Q: The target is a cupin domain-containing protein from Alphaproteobacteria, with this sequence: MTDWLKSLSYFRDNLGADGKPFFMGMAHGSMTVELYKPVGRDLQMPHAQDELYIVIAGSGTFSKAGELRPFAPGDVIFVEAGLEHRFESFSEDFETWVIFWGPKGGEPA

The starting binder is a nanobody of 126 residues: QVQLVESGGGLVQAGGSLRLSCAASGRTSSIGIMGWFRQAQGKEREFVATINWIGGTTYYTNSVKGRFTISRDDATNTVYLQMNSLKPEDTAIYYCAAGGYGPGTDIFADDEYIYWGQGTQVTVSS

Folding the sequences together gives this model.
């Protein structure tokens, strides 16, 4: 393990390659850490692992399994594997950490 | 749900061209990537080309670069695969596929694509 601290600027400098609004900059086992900055629309579909968002900047609304809730910087949003979710609206400065971990289908509760 | 309908397959001689179309209907606002896979008889299904719906970035498997072009029409939710300089090795069933796009997406992996068409046969004779 050569790098256990990676700056936000490191992630930001790597965004946008090949038109991608996300960049995976750290991994260990099943866990990955990504920076996500969607432009226009969030077009996510359900994913196989459990997931956290940790909002860096911006505000908006997030839907999870049909329920909408507002979010703000510093908020932590948990999404279980397999659940439909997305950022329904977000400010232009919206940016968030995304952390995936665990087995396909998610961890037992 | 999203339905995908392919068209444009057929028989063509080596060196020839075909244009495949795939029209999406239903809940098409959820599409983030849309593209093509192919499966030759007795082989695993393989990635051919895809287009990112947000930025329009295109991706191709190496064996088709310079010969195939993927494009889209936003107004009709349709993608096209223009296949030029066709070779017998391009003979396969071509499947249209669509999925989301976001963190963790591997655009080359077929398990990232949730919706699939029935396929259209492309046969390239020598």
């Amino acid at each position: 393990m050569t790098d256990w601290l990676k700056s936000l600027s490191y992630f930001r400098d790597n965004l946008g390659a090949d038109g991608k609004p996300f960049f995976m900059g750290m991994a260990h086992g099943s866990m990955t850490v990504e920076l996500y900055k969607p432009v226009g629309r969030d077009l996510q579909m359900p994913h196989a692992q459990d997931e956290l968002y940790i909002v860096i900047a911006g505000s908006g609304t997030f839907s999870k399994a049909g329920e909408l809730r507002p979010f703000a910087p510093g908020d932590v949003i948990f999404v279980e594997a397999g659940l439909e979710h997305r950022f329904e609206s977000f400010s232009e400065d919206f940016e968030t950490w995304v952390i995936f971990w665990g087995p396909k289908g998610g961890e037992p509760a | 749900q999203v339905q995908l309908v392919e068209s444009g397959g057929g028989l063509v001689q080596a060196g020839g061209s075909l244009r495949l179309s795939c029209a999406a209907s239903g809940r098409t606002s959820s599409i983030g990537i849309m593209g093509w896979f192919r499966q030759a008889q007795g082989k695993e299904r393989e990635f051919v080309a895809t287009i990112n719906w947000i930025g329009g970035t295109t991706y191709y498997t190496n064996s088709v670069k310079g010969r195939f072009t993927i494009s889209r029409d936003d107004a009709t939710n349709t993608v096209y695969l223009q296949m030029n300089s066709l070779k017998p090795e391009d003979t396969a069933i071509y499947y249209c596929a669509a999925g989301g796009y976001g963190p963790g997406t591997d655009i080359f992996a077929d398990d990232e694509y949730i919706y699939w068409g029935q396929g259209t046969q492309v046969t390239v004779s020598s």

What is the site like?

A: The target's strands supply F22, Y36, Y53, V98 and F100, along with the charged E34 and R86. Its loops supply D18 to P21, R41 to M45, and K104. Numbering runs sequentially along each chain and follows no antibody scheme. None of these binders has been made or assayed, so all structures and outcomes are predictions. Each round is compared with the incumbent, the best design so far.

Q: How does G100R, in the binder's CDR3, compare with the starting design in affinity?

A: It is predicted to fall short. A long, positive side chain replaces a flexible glycine, but neither version can be placed reliably on the target, so no contact explains the loss.

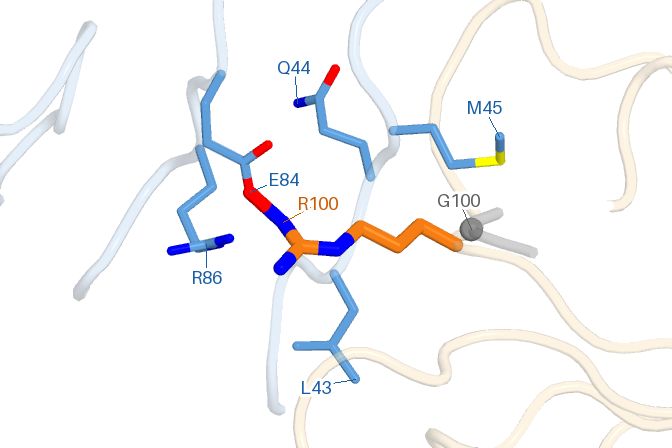
G100R near target L43, Q44, M45, E84 and R86, with the old side chain gray, the new one orange and target residues blue. Here and below, any dashes link polar atoms that lie close in one sampled model; the discussion ignores those that don't recur across predictions.

Q: Does G32W, in CDR1, leave affinity intact?

A: No, predicted affinity drops. The large indole may be hard to accommodate, though that is a guess while both binding modes are uncertain.

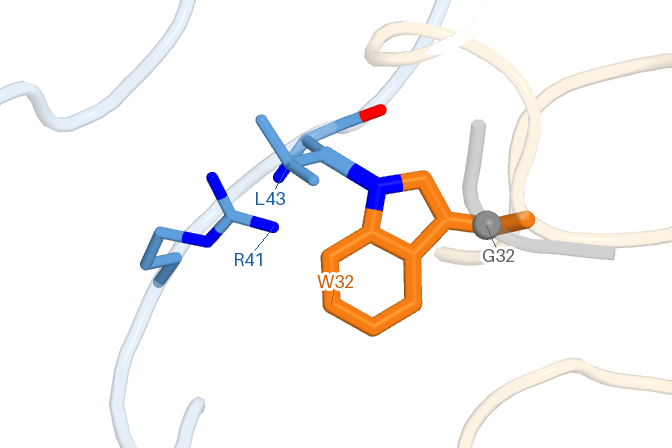
G32W with target R41 and L43.

Q: How would you describe the impact of G102S, in CDR3?

A: Negative, by the prediction. Serine adds a small polar group and restricts the backbone, but there is no trustworthy complex to show whether either matters.

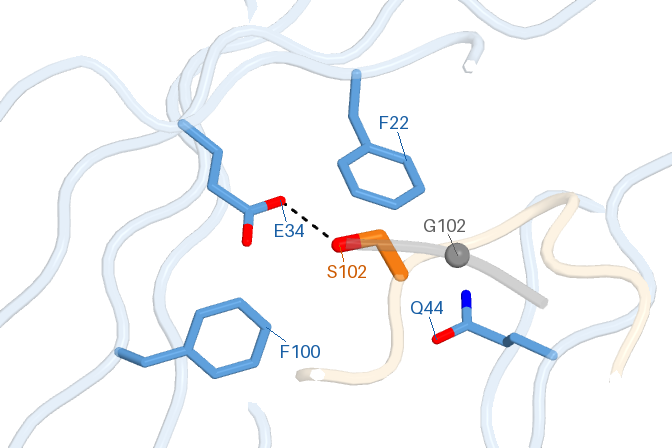
G102S with target F22, E34, Q44 and F100.

Q: Does the Y101A variant, changed one position earlier, lose affinity?

A: Yes, it is expected to. Alanine gives up tyrosine's ring and hydroxyl. What those might touch is unknown, because the binder's placement is unresolved.

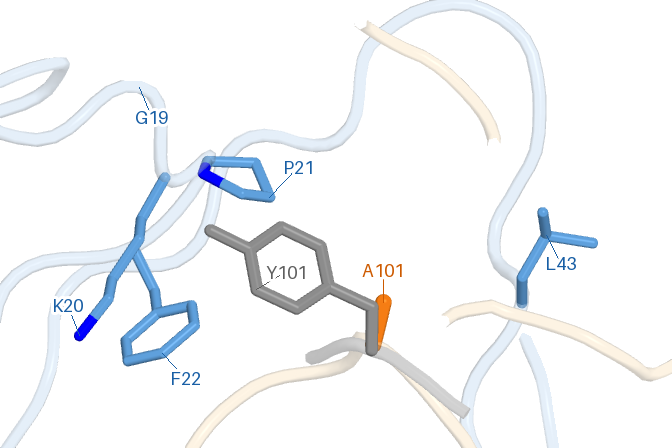
Y101A with target G19, K20, P21, F22 and L43.

Q: If P103H goes into CDR3, is the complex more or less stable?

A: Less stable, as modelled. Histidine is more polar than proline and leaves the loop freer, but neither design offers dependable contacts to interpret.

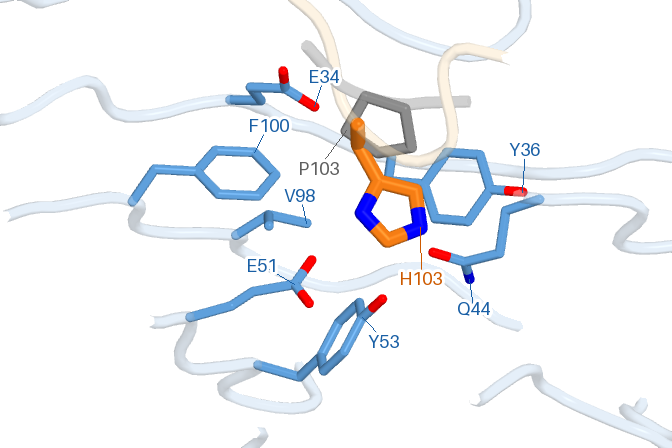
P103H with target residues including E34, Y36, Y53, V98 and F100.

Q: How does G102V measure up against the incumbent?

A: Its computed affinity is lower. Valine, like serine, disfavors some backbone shapes open to glycine, which could link the two results. The binding geometry remains uncertain.

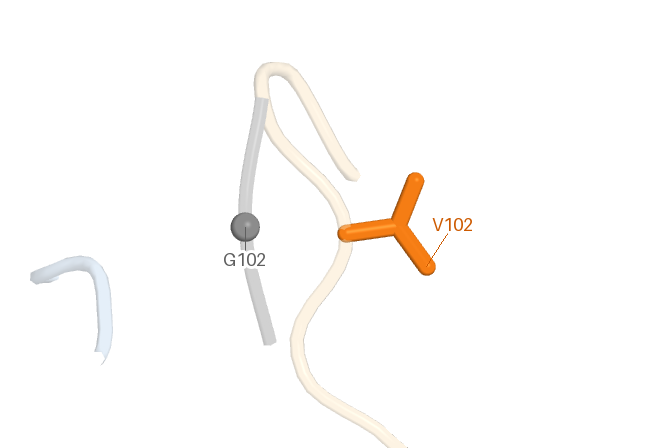
G102V with the old binder laid onto the new pose and no target residue close enough to draw.

Q: Is affinity preserved when G32F, Y101I and G102L go in together?

A: No, it falls in the prediction. All three put hydrophobic side chains in the loops, yet no clear binding mode emerges. The loss cannot be assigned to any one of them.

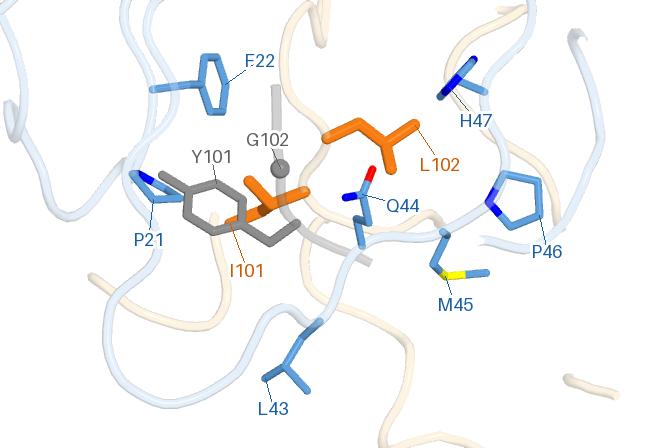
Y101I and G102L with target P21, F22 and L43 to H47.

Q: What effect does Y101G have on binding?

A: Most likely a negative one, according to the model. As with alanine, a large side chain disappears, and again there is no reliable interface to inspect.

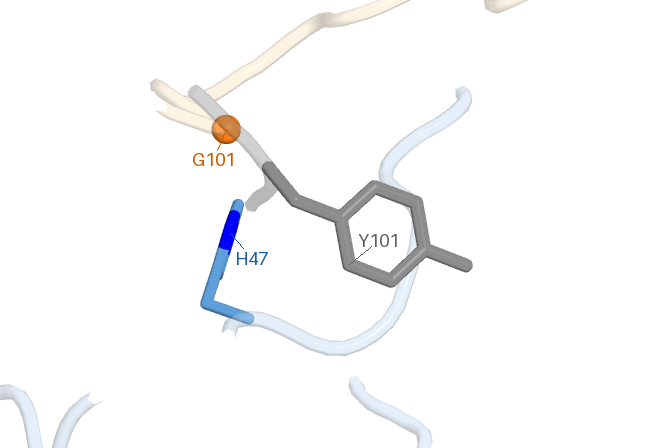
Y101G with target H47, the old binder laid onto the new pose.

Q: Does G32N cost any affinity?

A: Yes, a loss is predicted. Both polar asparagine and bulky tryptophan trail glycine here, which suggests a need for small size or flexibility, although the docking is too uncertain to confirm it.

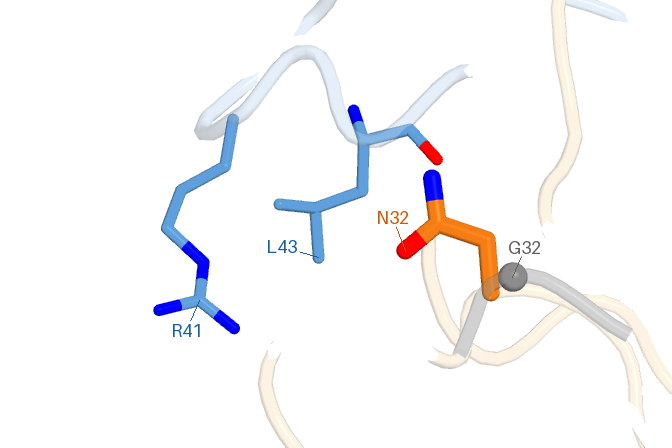
G32N with target R41 and L43.

Q: Would S30R, in CDR1, make the complex more or less stable?

A: More stable, by the prediction, and it becomes the incumbent. The serine version has no dependable placement, whereas this one does. Binder R30 forms a salt bridge with target E84 and a hydrogen bond to the backbone of target Q44. It also lies against target R86, bringing like charges close. Arginines can stack their flat ends, and the nearby acid plausibly offsets the repulsion.

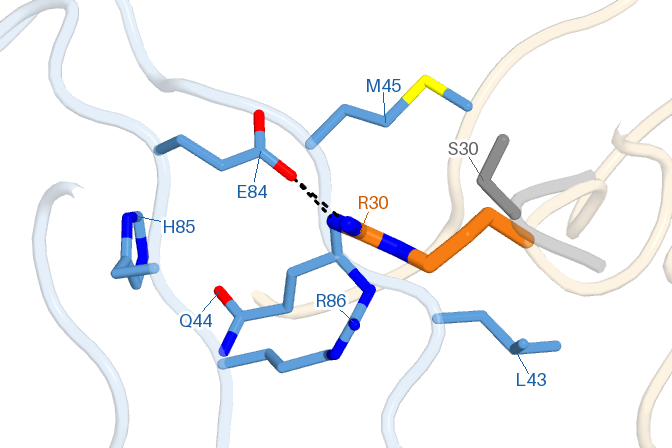
S30R with target L43 to M45 and E84 to R86.

Q: With R30 in place, how does I54E, in CDR2, compare?

A: It is predicted to outperform the incumbent and is kept. Isoleucine rests against target L43. Glutamate instead lies along target G40 and R41, making a salt bridge with R41 and a hydrogen bond to its backbone. That charge pairing is a likely source of the gain.

Elsewhere, binder R30 gains a salt bridge with target E88, and binder Y101 gains a hydrogen bond between its backbone and that of target Q44. Binder P103 loses its packing against target F22 and Q44.

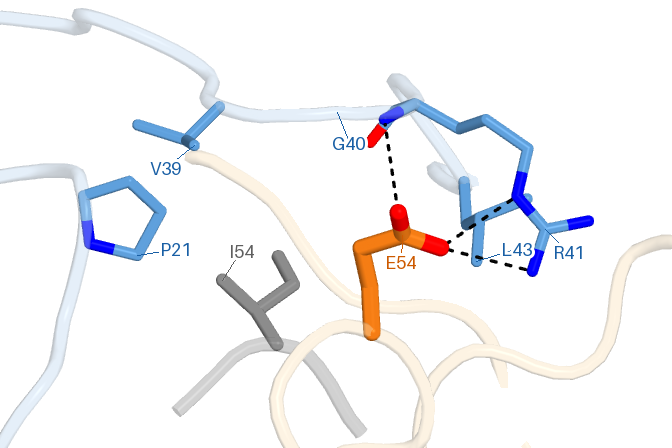
I54E with target P21, V39, G40, R41 and L43.

Q: Does G100Y leave this design's affinity intact?

A: No, predicted affinity drops sharply. The glycine only grazes target L43 and M45, and with tyrosine the binder no longer has a credible placement. Since arginine also loses here, the position probably lacks room for a large side chain.

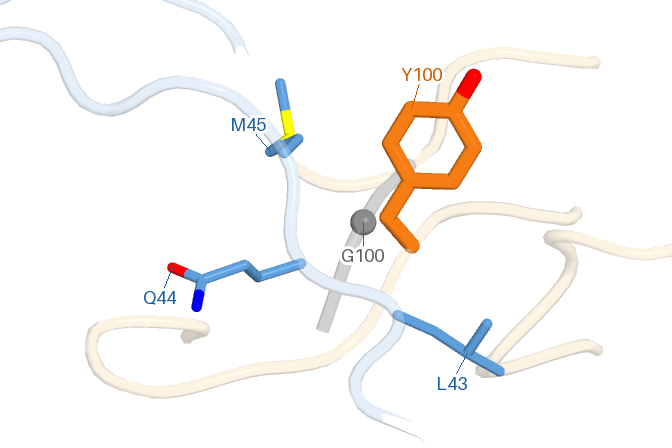
G100Y with target L43, Q44 and M45.

Q: How would you describe the impact of G32S?

A: Strongly negative, as computed. Binder G32 makes only glancing contact with target L43, yet even serine leaves the binding mode undefined. Taken with the other replacements here, this points to tight space or a backbone shape that suits glycine.

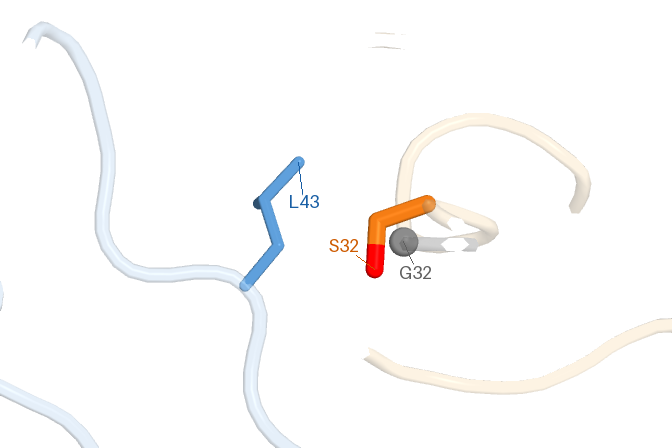
G32S with target L43.

Q: Does the Y101L variant lose affinity?

A: No, it is predicted to gain, and it becomes the incumbent. Tyrosine sits against target P21 and F22. Leucine keeps the F22 contact and the backbone hydrogen bonds with target L43 and Q44. It may supply enough hydrophobic surface in a better-fitting shape, which alanine and glycine cannot.

CDR2 contacts change too. Binder N52 now hydrogen-bonds to the backbone of target G19, and binder T57 rests against that residue. Binder E54 gains contact with target L43, giving up its packing on G40 and R41 and its bond to the R41 backbone. The benefit may therefore be spread across both loops.

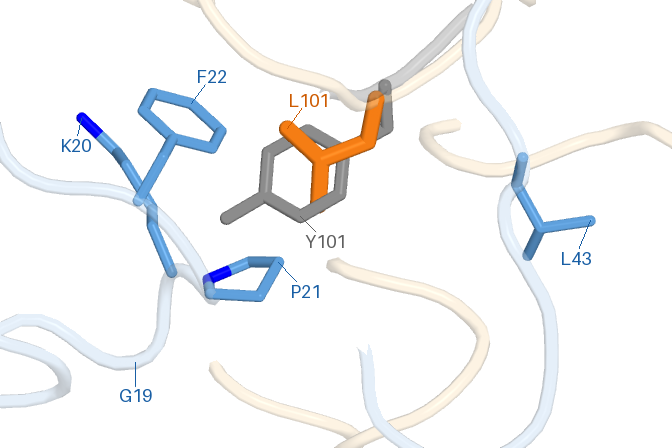
Y101L with target G19, K20, P21, F22 and L43.

Q: If L101G goes in, is the complex more or less stable?

A: Far less stable in the model, so leucine stays. With glycine, the binder cannot be positioned with any certainty. Glycine could in principle make the same backbone bonds, so the side chain against target F22 probably helps hold this segment in place.

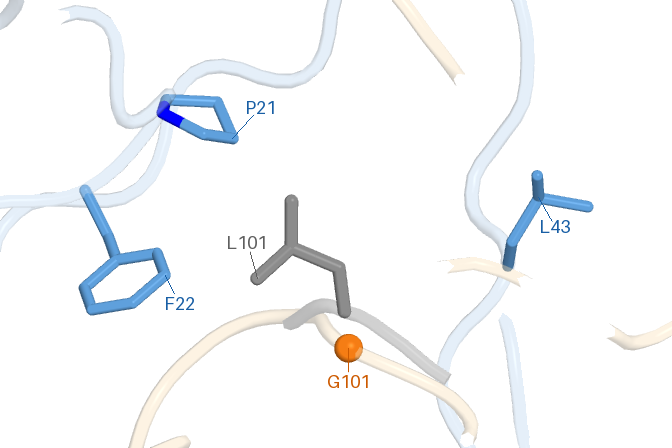
L101G with target P21, F22 and L43.

Q: How does G102R compare with the incumbent?

A: It is predicted to fall far short. Glycine lightly brushes target F22, Y36 and Q44, while arginine packs against Q44 and H47. Binder R30 picks up a salt bridge with target E84, but binder S29 loses its hydrogen bond to target R41, and binder T57 and Y59 come away from target G19 and K20. Making room for arginine seems to disturb the wider interface.

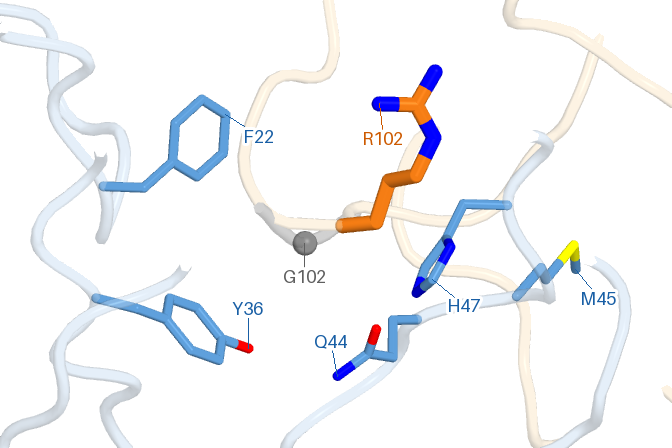
G102R with target F22, Y36, Q44, M45 and H47.

Q: Do F108E, E112D and I114V, made together in CDR3, leave affinity unchanged?

A: No, predicted affinity increases, and all three are kept. Binder positions 108 and 112 have no persistent target contact before or after, and valine at 114 rests on target M45 just as isoleucine does. The contacts do not explain the gain, and no single replacement can take the credit.

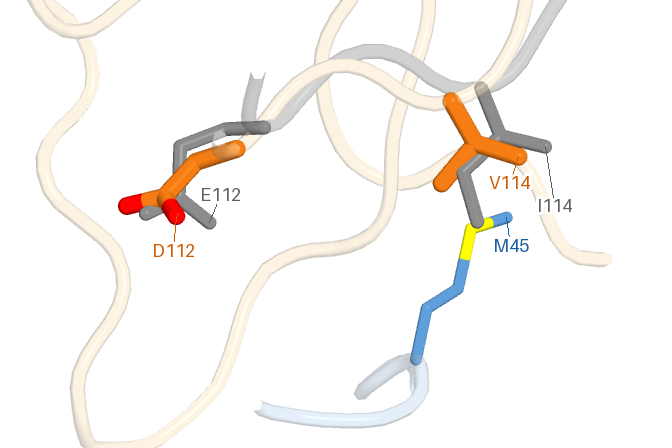
I114V and E112D with target M45.

Q: Which design is best overall?

A: The one carrying S30R, I54E, Y101L, F108E, E112D and I114V. It is predicted to bind far better than the start, and its interface is modelled with confidence.

Its sequence is: QVQLVESGGGLVQAGGSLRLSCAASGRTSRIGIMGWFRQAQGKEREFVATINWEGGTTYYTNSVKGRFTISRDDATNTVYLQMNSLKPEDTAIYYCAAGGLGPGTDIEADDDYVYWGQGTQVTVSS

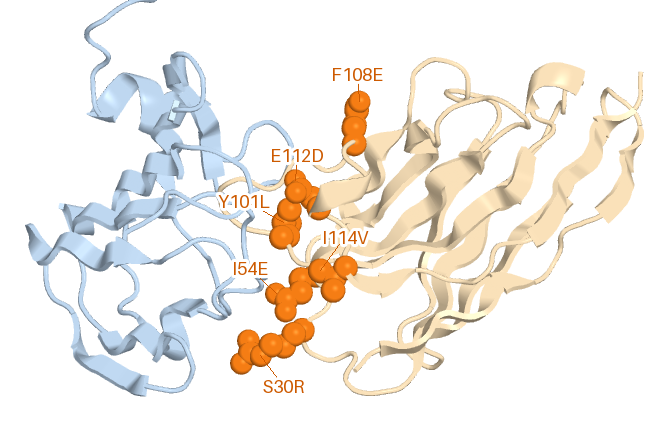
The whole final complex, with the target pale blue, the binder pale orange and side chains that differ from the start as orange spheres.

Q: What does this target want from a binder?

A: The predictions favor hydrophobic CDR3 contacts supported by polar ones. Leucine at binder position 101 meets target F22 while its backbone pairs with target L43. Proline at 103 sits on target Y36, V98 and F100, and the backbone of binder G104 bonds to target E34. Binder I107 lies against target K20, and binder V114 and Y115 against target M45.

Acidic side chains suit two basic loop residues, with binder E54 pairing with target R41 and binder D111 with target K104. Binder S29, N52 and Y59 add hydrogen bonds to target R41, G19 and D18, respectively. Arginine is favored over serine at binder position 30, although the final model shows it only against the like-charged target R86, without its earlier salt bridges.

The predictions argue against trimming binder position 101 to alanine or glycine, putting histidine at 103, or replacing the glycines at 32, 100 and 102. Those glycines hardly touch the target, yet every variant that replaces one is expected to bind less well, so sparse contact need not mean spare room.